Trial-by-trial redesign of a minibinder against bacterial tRNA (guanine-N(1)-)-methyltransferase

The target is a bacterial tRNA (guanine-N(1)-)-methyltransferase, possibly one domain of it: MRIHVMTLFPDIFAAYIGESMIKKAIDNGILEVNIYNIRDFSENKHKKVDDYPFGGGAGMVMTPQPIISTYEHIVRTHDLDKPRVIYLSPKGRVFNQGMAKDFSHTDDIILLCGHYEGIDQRVIDMIVTEEISIGDYVLTGGELPALIMIDAISRLIPGVLNRNESFEDESLEDNLLEYPQYTRPRDFMGAEVPPVLVSGNHGNIDKWRLEESKKITKDRRPDLWDKYQASHREDNNKKKKRRIRKAE
The starting design is a 72-residue minibinder: GDDERPVLKVTQYTRYGTVVATVYLDDDGELSVEADYEPNDDDDDDDDDDDDRERLYRAYLRLARAFRRAIR

Here is the predicted structure of the unmutated complex.
């Protein structure tokens, strides 16, 4: 899989990918990350990439020429045919695990990192195939969202056959938030690890963990809780169907 | 075996050249980093060629240093 990044701040990516991604690369197939500086493709003699918006307003907007030229160079260099181009924007669909899985099966994706007040709409109309948000907040640029996507997608790149089966089981299929985690020491400043976790009784540990996951999910993510309840009813129906087939 | 396989490749493309770092994994589970840079073929020798080469070399040092530090 190849991820092509269009950014004004290429050096940010090297540090994060070096520190964070090497362990994942061991477990998965090869990941290639190609980083392009949009400024290098500006035809302006001062390598300008922004200008005042038509119609007025605060701040600046990224101009279309440097972005389109960077895109054309990527397409030509890698011989791409209508690649997926993701613009990282608070106007986009909110990124989730299902989207990360879908991207992980794509040979090439382009991540477009905006800056200033955004990019000229004609860029979006001409080359962007998907707008993606990492949440309902505004950031100074698309670089942090792009790093989040690179991290999430790289964890899901298909590798060894056995990992495909484990990988499907590790997804958010249960729609539950993780149970609370504890480690040493058993007592920290008068706060003790729940006794069940140090009991050695795996059945009770699993039960406690499931109940905690349900409590946290119901309290904090009622949207996931509703999906869990619907999915849990489907699982019960599948178990009933399997029992009927076995009795035949 | 003694086969090394590439597991991560990061390439930074610039108007003055490319910088690449590749992480390899051998059969013993050991990691290694190869890093290199390649100036663009530019037959127009303007007065800024030395500056562009220095920018490219600094980009190479940043990438190589980050990756070599990460596998220690």
């Amino acid at each position: 899989m190849r991820i092509h990044v269009m950014t004004l701040f290429p050096d940010i990516f090297a540090a994060y990918i070096g520190e964070s991604m090497i362990k994942k690369a061991i477990d998965n197939g090869i990941l290639e990350v190609n980083i392009y500086n949009i400024r290098d493709f500006s035809e302006n003699k001062h390598k300008k990439v922004d200008d005042y918006p038509f119609g007025g307003g605060a701040g600046m907007v990224m101009t279309p020429q440097p972005i389109i030229s960077t895109y054309e160079h990527i397409v030509r260099t890698h011989d791409l045919d209508k690649p997926r181009v993701i613009y990282l924007s608070p106007k986009g669909r909110v990124f989730n695990q299902g989207m990360a899985k879908d991207f992980s099966h794509t040979d090439d994706i382009i991540l477009l990192c905006g800056h200033y007040e955004g990019i000229d709409q004609r860029v979006i109309d001409m080359i962007v195939t998907e707008e993606i948000s990492i949440g309902d907040y505004v950031l100074t640029g698309g670089e942090l969202p792009a790093l989040i996507m690179i991290d999430a997608i790289s964890r899901l790149i298909p590798g060894v056959l056995n990992r495909n089966e484990s990988f499907e089981d590790e997804s958010l299929e249960d729609n539950l938030l993780e149970y609370p985690q504890y480690t040493r020491p058993r007592d920290f400043m008068g706060a003790e690890v729940p006794p069940v976790l140090v009991s050695g009784n795996h059945g009770n540990i699993d039960k406690w963990r499931l109940e905690e996951s349900k409590k946290i999910t119901k309290d904090r993510r009622p949207d996931l809780w509703d999906k869990y309840q619907a999915s849990h009813r489907e699982d019960n129906n599948k178990k009933k169907k399997r029992r009927i087939r076995k009795a035949e | 075996g003694d086969d090394e396989r590439p597991v991560l490749k990061v390439t930074q493309y610039t108007r003055y050249g490319t910088v690449v770092a590749t992480v390899y994994l051998d059969d013993d589970g050991e990691l290694s980093v190869e890093a290199d840079y390649e100036p663009n073929d530019d037959d127009d020798d303007d007065d800024d060629d030395d500056d562009d080469r220095e920018r490219l070399y600094r980009a190479y040092l940043r990438l190589a240093r980050a990756f070599r530090r990460a596998i220690r």

Every structure, contact and outcome below is a structure prediction model's view of the interface, and none of it was measured in a laboratory.

Trial 1. The reference, meaning the best design so far, was at this point the starting design. The mutation was Gln12 to Ala, on the binder's first strand. Gln12 packed against the target's Pro10 and hydrogen-bonded to its Asp11. The variant is predicted to bind much worse, so the starting design remained the reference. The model could not settle on a placement for this binder, which leaves no new contacts to read. A likely reason is that alanine's small, nonpolar side chain cannot replace glutamine's hydrogen bond to Asp11.

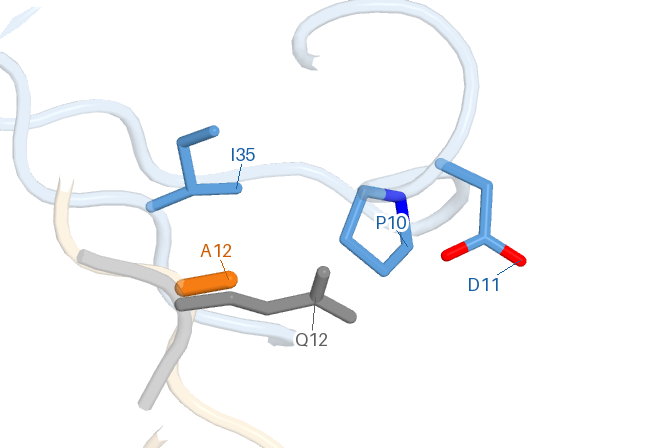
Close-up of Gln12 to Ala, laid onto the earlier design's pose, with the old side chain in gray, the new one in orange, and target residues Pro10, Asp11 and Ile35 in blue. Here and below, any dashes link polar atoms that lie close in one sampled model; the text goes by what most predictions agree on, which may be fewer bonds.

Trial 2. Two mutations were made together: Pro6 to Arg, on the first strand, and Phe67 to Leu, on the binder's helix. Pro6 had packed against the target's Ile30, and Phe67 against its Ile17 and Gly18. The pair is predicted to weaken binding, and the reference was kept. Arg6 formed a salt bridge with the target's Glu32, a sensible pairing of opposite charges, but Leu67 only grazed Ile17, Gly18 and Ile22, and Gln12 lost its hydrogen bond to Asp11. Losing the broad aromatic ring may have cost more than the new charge pair returned, though this trial cannot separate the two changes.

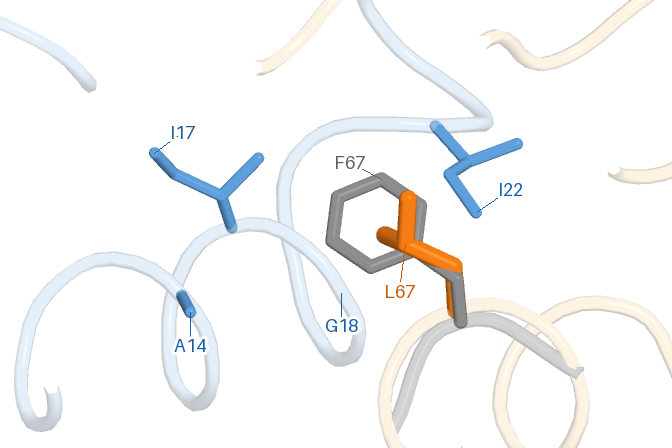
Close-up of Phe67 to Leu, with target residues Ala14, Ile17, Gly18 and Ile22.

Trial 3. The mutation was Leu25 to His, on the binder's second strand, where Leu25 packed against the target's Ile26. The variant is expected to be a weaker binder, and it was not carried forward. His25 turned to the target's Asp27, packing against it and forming a hydrogen bond, while the binder's Arg5 gained a hydrogen bond to Asn28. Contact with the target's Ile26 was lost, as was Pro6's packing on Ile30. It seems that the new polar contacts did not make up for the lost hydrophobic ones.

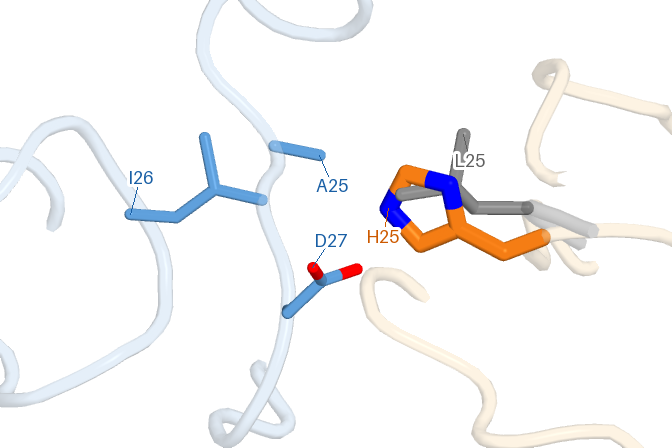
Close-up of Leu25 to His, with target residues Ala25, Ile26 and Asp27.

Trial 4. The mutation was Ala66 to Ile, on the helix. Ala66 made only light contact with the target's Ala14, Ala15 and Glu19. The change is predicted to strengthen binding, and the variant became the new reference. Ile66 packed firmly against Ala15, Gly18 and Glu19. Two older contacts faded, Gln12 with Pro10 and Leu63 with Ala14, so the gain was not free. The probable benefit is size: isoleucine covers more of this small-residue surface than alanine can.

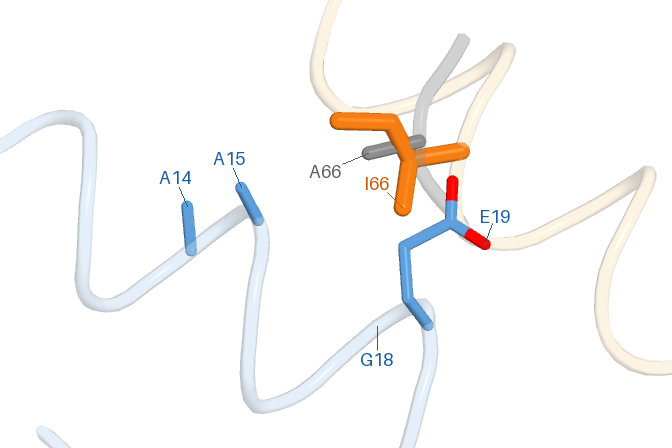
Close-up of Ala66 to Ile, with target residues Ala14, Ala15, Gly18 and Glu19.

Trial 5. Gln12 to Ala was tried again, now beside Ile66. In this reference Gln12 still hydrogen-bonded to the target's Asp11 but no longer packed on Pro10. The mutation is again predicted to impair binding severely, and the reference stood. As before, the model found no placement it trusted, so the contacts of Ala12 are unknown. The result fits the earlier inference that a side chain able to hydrogen-bond matters here, and the larger residue at position 66 did not compensate.

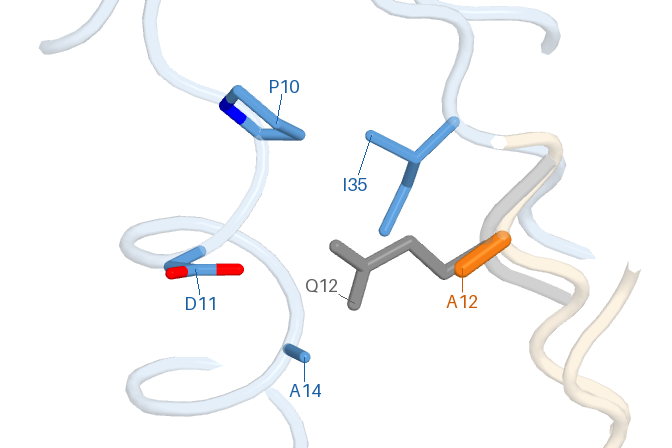
Close-up of Gln12 to Ala, laid onto the earlier design's pose, with target residues Pro10, Asp11, Ala14 and Ile35.

Trial 6. Two first-strand mutations were combined: Arg5 to Met and Tyr13 to Lys. Arg5 had only light contact with the target's Asp27 and Asn28. Tyr13 packed against Asn34 and Tyr36, and its backbone hydrogen-bonded to that of Ile35. Together the changes are predicted to make binding much worse, and neither was kept. The model gave no reliable pose. Lysine lacks the aromatic ring that had covered Asn34 and Tyr36, which may explain much of the loss, but the trial does not isolate either mutation.

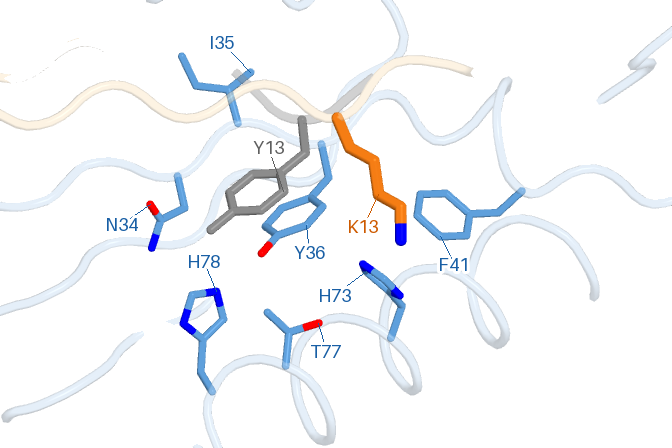
Close-up of Tyr13 to Lys, laid onto the earlier design's pose, with target residues including Asn34, Ile35 and Tyr36.

Trial 7. The mutation was Leu63 to Met, on the helix, where Leu63 lightly touched the target's Ala14. The variant is predicted to bind better and became the reference. Met63 touched Ala14 just as lightly as leucine had, so its own contacts do not explain the improvement. The visible difference lay elsewhere: the binder's Val10 now packed against Ala14. Methionine's more flexible side chain may have allowed that small adjustment.

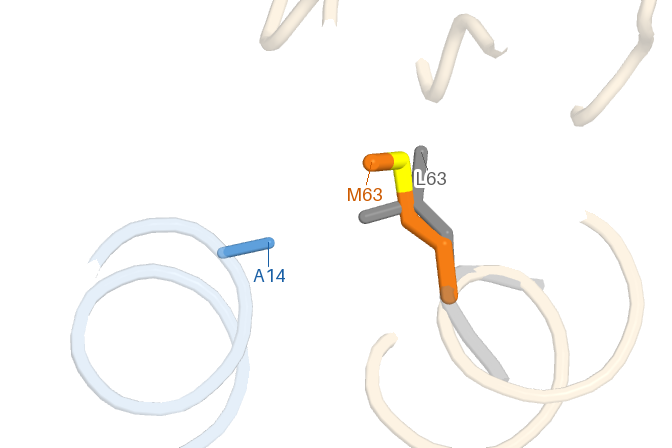
Close-up of Leu63 to Met, with target residue Ala14.

Trial 8. The mutation was Arg69 to Leu, on the helix. Arg69 had no lasting contact with the target. The variant is nonetheless predicted to weaken binding, and the reference was unchanged. Leu69 made no lasting contact either. Val10 lost its packing on the target's Ala14, and the backbone of Arg15 lost its hydrogen bond to Asp40. How a change at position 69 would cause those losses is not clear from the contacts.

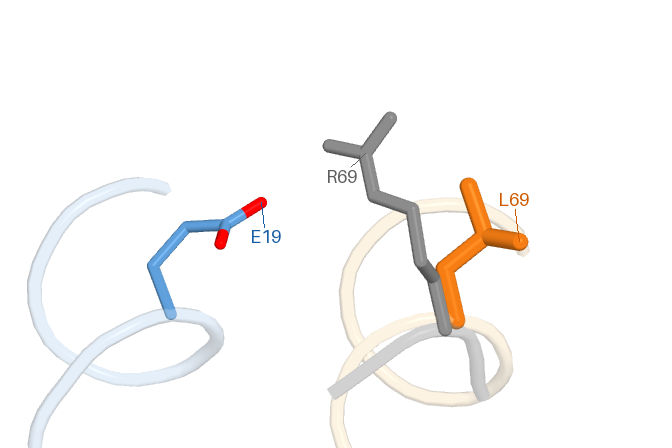
Close-up of Arg69 to Leu, with target residue Glu19.

Trial 9. The mutation was Phe67 to Val. Phe67 packed against the target's Gly18 and Ile22. On its own, this change is expected to give a much weaker binder, and it was dropped. The model did not arrive at a dependable pose. Valine is hydrophobic, but it is much smaller than phenylalanine and has no ring, so it probably leaves part of this surface uncovered.

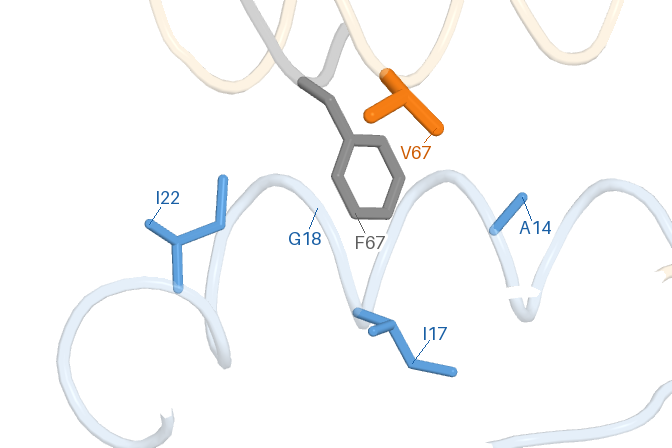
Close-up of Phe67 to Val, with target residues Ala14, Ile17, Gly18 and Ile22.

Trial 10. Two helix mutations came together: Met63 back to Leu, and Phe67 to Met. Met63 lightly touched the target's Ala14, while Phe67 packed on Gly18 and Ile22. The combination is predicted to impair binding greatly, and the reference held. Leu63 kept the light touch on Ala14, but Met67 packed only on Gly18. Val10 lost its packing on Ala14 and Ile17, and Ile66 its packing on Gly18. New contacts appeared too, including a hydrogen bond from the binder's Thr11 to Asn34. A long, flexible methionine seems a poor stand-in for the aromatic ring, though the change at position 63 may have contributed.

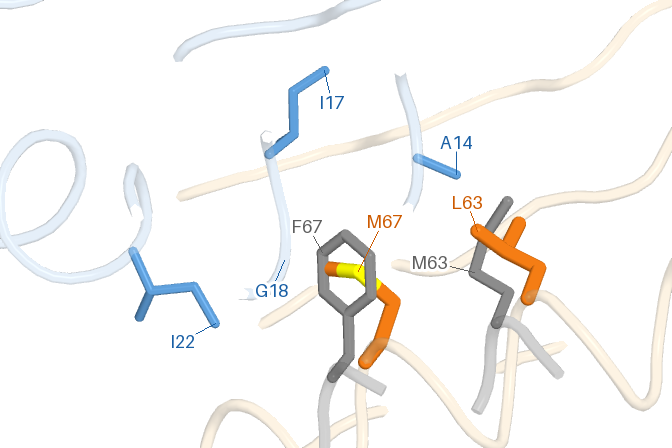
Close-up of Phe67 to Met and Met63 to Leu, with target residues Ala14, Ile17, Gly18 and Ile22.

Trial 11. The mutations were Lys9 to His, on the first strand, and Val23 to Arg, on the second. Lys9 packed on the target's Glu32 and paired through its backbone with Leu31 and Val33. Val23 packed on Ile22. The pair is predicted to bind worse and was not adopted. His9 kept all of the lysine's contacts. Arg23 instead hydrogen-bonded to the backbone of the target's Gly18 and Met21, and the binder's Leu8 and Val10 lost hydrophobic contacts with Ile22, Ala14 and Ile17. Placing a charged side chain where valine had met Ile22 is a plausible cause, but the two mutations were not tested apart.

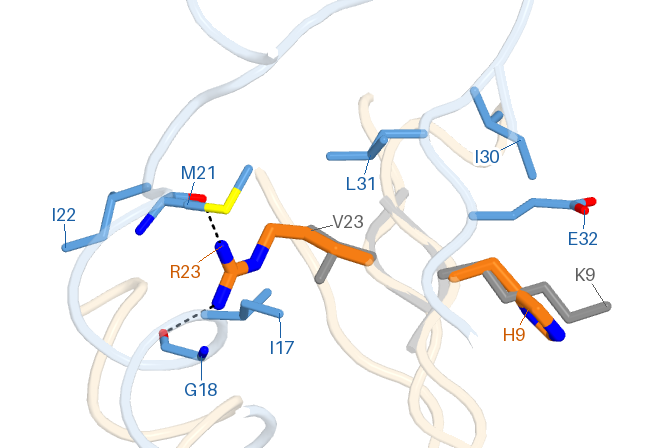
Close-up of Lys9 to His and Val23 to Arg, with target residues including Gly18, Met21, Ile22 and Glu32.

Trial 12. The mutation was Phe67 to Ala, replacing the ring that packed on the target's Gly18 and Ile22. Binding is predicted to be much weaker, and the reference stayed in place. Ala67 merely brushed Ile22. The binder's Ala70 moved onto Gly18, but Val10 lost Ala14, and Ile66 lost Gly18 and Glu19. Alanine is probably too small to fill the space left by phenylalanine.

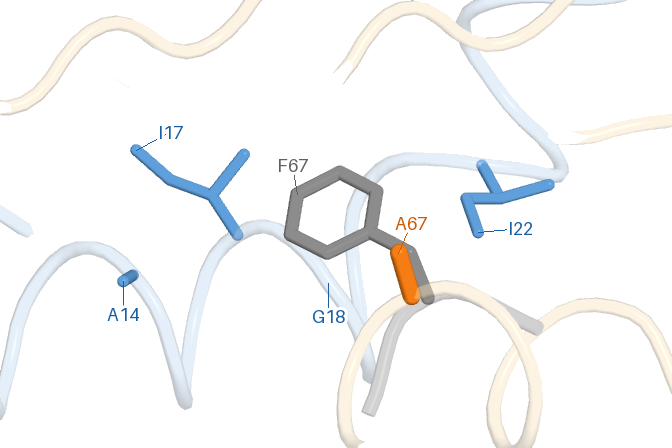
Close-up of Phe67 to Ala, with target residues Ala14, Ile17, Gly18 and Ile22.

Trial 13. Two first-strand mutations were made at once: Val7 to Ile and Thr11 to Phe. Val7 packed on the target's Ala25 and paired through its backbone with Leu31. Thr11 paired the same way with Val33 and Ile35. The double variant is predicted to improve binding and became the new reference. Both residues kept their backbone hydrogen bonds. Ile7 also reached Ile26, Phe11 packed on Glu32 and Asn34, and Tyr13 gained a hydrogen bond to Asn34, while Leu25 lost Ile26. Larger hydrophobic side chains probably cover more of the target, but the credit cannot be divided between them.

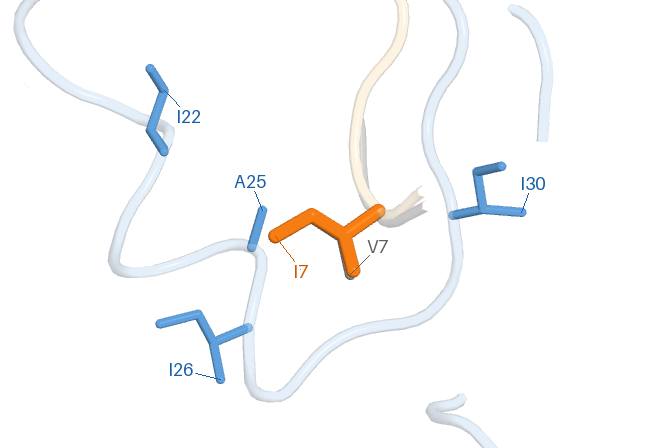
Close-up of Val7 to Ile, with target residues Ile22, Ala25, Ile26 and Ile30.

Trial 14. The mutations were Gln12 to Arg and Arg15 to His, the latter in the loop after the first strand. Gln12 packed on the target's Pro10 and hydrogen-bonded to Asp11. Arg15 packed on Asp40 and hydrogen-bonded to it through its backbone. The pair is predicted to weaken binding heavily, and the reference was retained. No trustworthy pose emerged. Arginine's positive charge might have been expected to suit Asp11, so charge alone does not explain the result, and the share due to His15 is unknown.

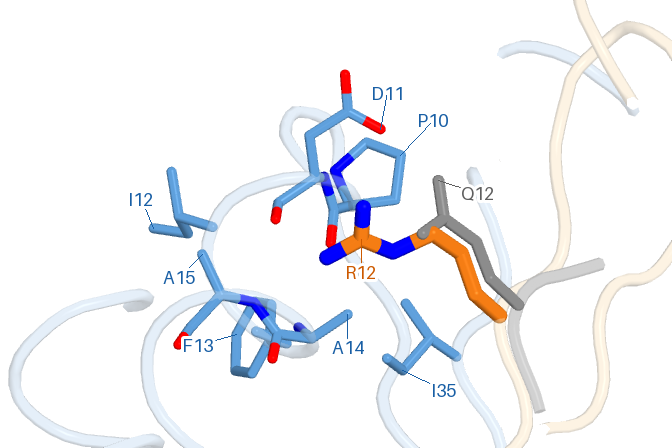
Close-up of Gln12 to Arg, laid onto the earlier design's pose, with target residues including Pro10, Asp11 and Ala14.

Trial 15. The mutation was Arg5 to Phe, near the start of the first strand. Arg5's side chain hydrogen-bonded to the backbone of the target's Ile26. Predicted binding was essentially unchanged, so the reference was not replaced. Phe5 found no lasting contact of its own, but the binder's Leu25 packed on Ile26 again, which may have offset the lost hydrogen bond.

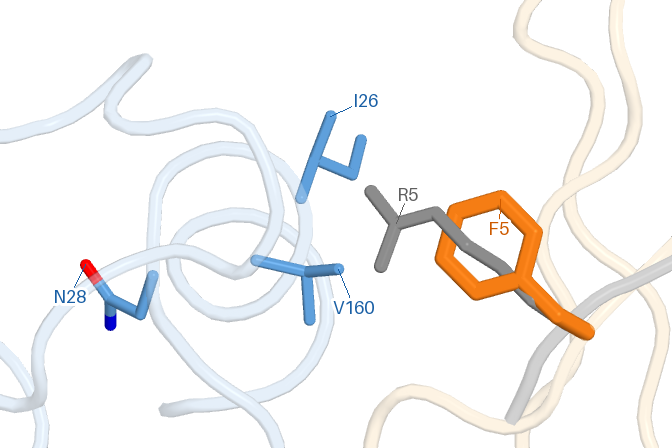
Close-up of Arg5 to Phe, with target residues Ile26, Asn28 and Val160.

The best design overall is the one from trial 13, which carries Val7 to Ile, Thr11 to Phe, Leu63 to Met and Ala66 to Ile. It is predicted to bind far better than the starting design, and its interface is modelled with confidence.

The final sequence is: GDDERPILKVFQYTRYGTVVATVYLDDDGELSVEADYEPNDDDDDDDDDDDDRERLYRAYLRMARIFRRAIR

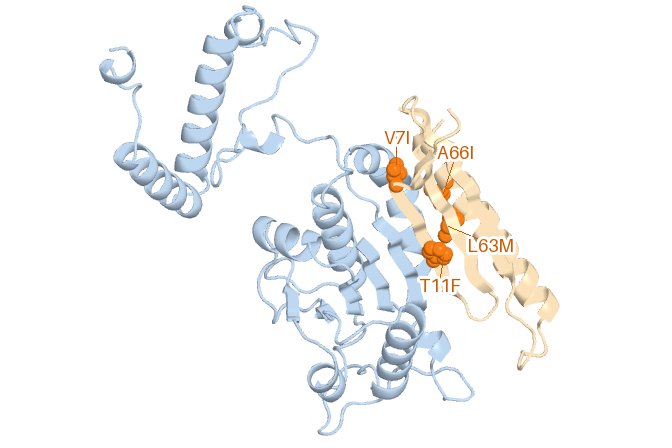
The whole final complex, with the target in pale blue, the binder in pale orange, and the side chains that differ from the starting design as orange spheres.

For this target, the predictions favor a binder that pairs a strand with the target's residues 31 to 35 and lays a helix over its small and hydrophobic helix residues. On the binder's helix, position 67 calls for phenylalanine: valine and alanine alone were much worse, and leucine and methionine also lost out, though each came with another change. Position 66 favors a bulky hydrophobic residue such as isoleucine, and position 63 favors methionine over leucine, for reasons the contacts leave open. On the first strand, glutamine at position 12 looks hard to replace: alanine failed twice, and arginine failed alongside a second mutation. Isoleucine at 7 and phenylalanine at 11 are favored as a pair, and an aromatic residue at 13 is probably worth keeping. Position 5 seems to tolerate phenylalanine. On the second strand, the predictions favor hydrophobic residues at 23 and 25, with less certainty at 23. What to avoid, on this evidence, is shrinking the aromatic contact at 67, removing the polar side chain at 12, or trading hydrophobic contacts for polar ones on the second strand. Arg69 is a caution that a residue without lasting target contact can still matter to the prediction.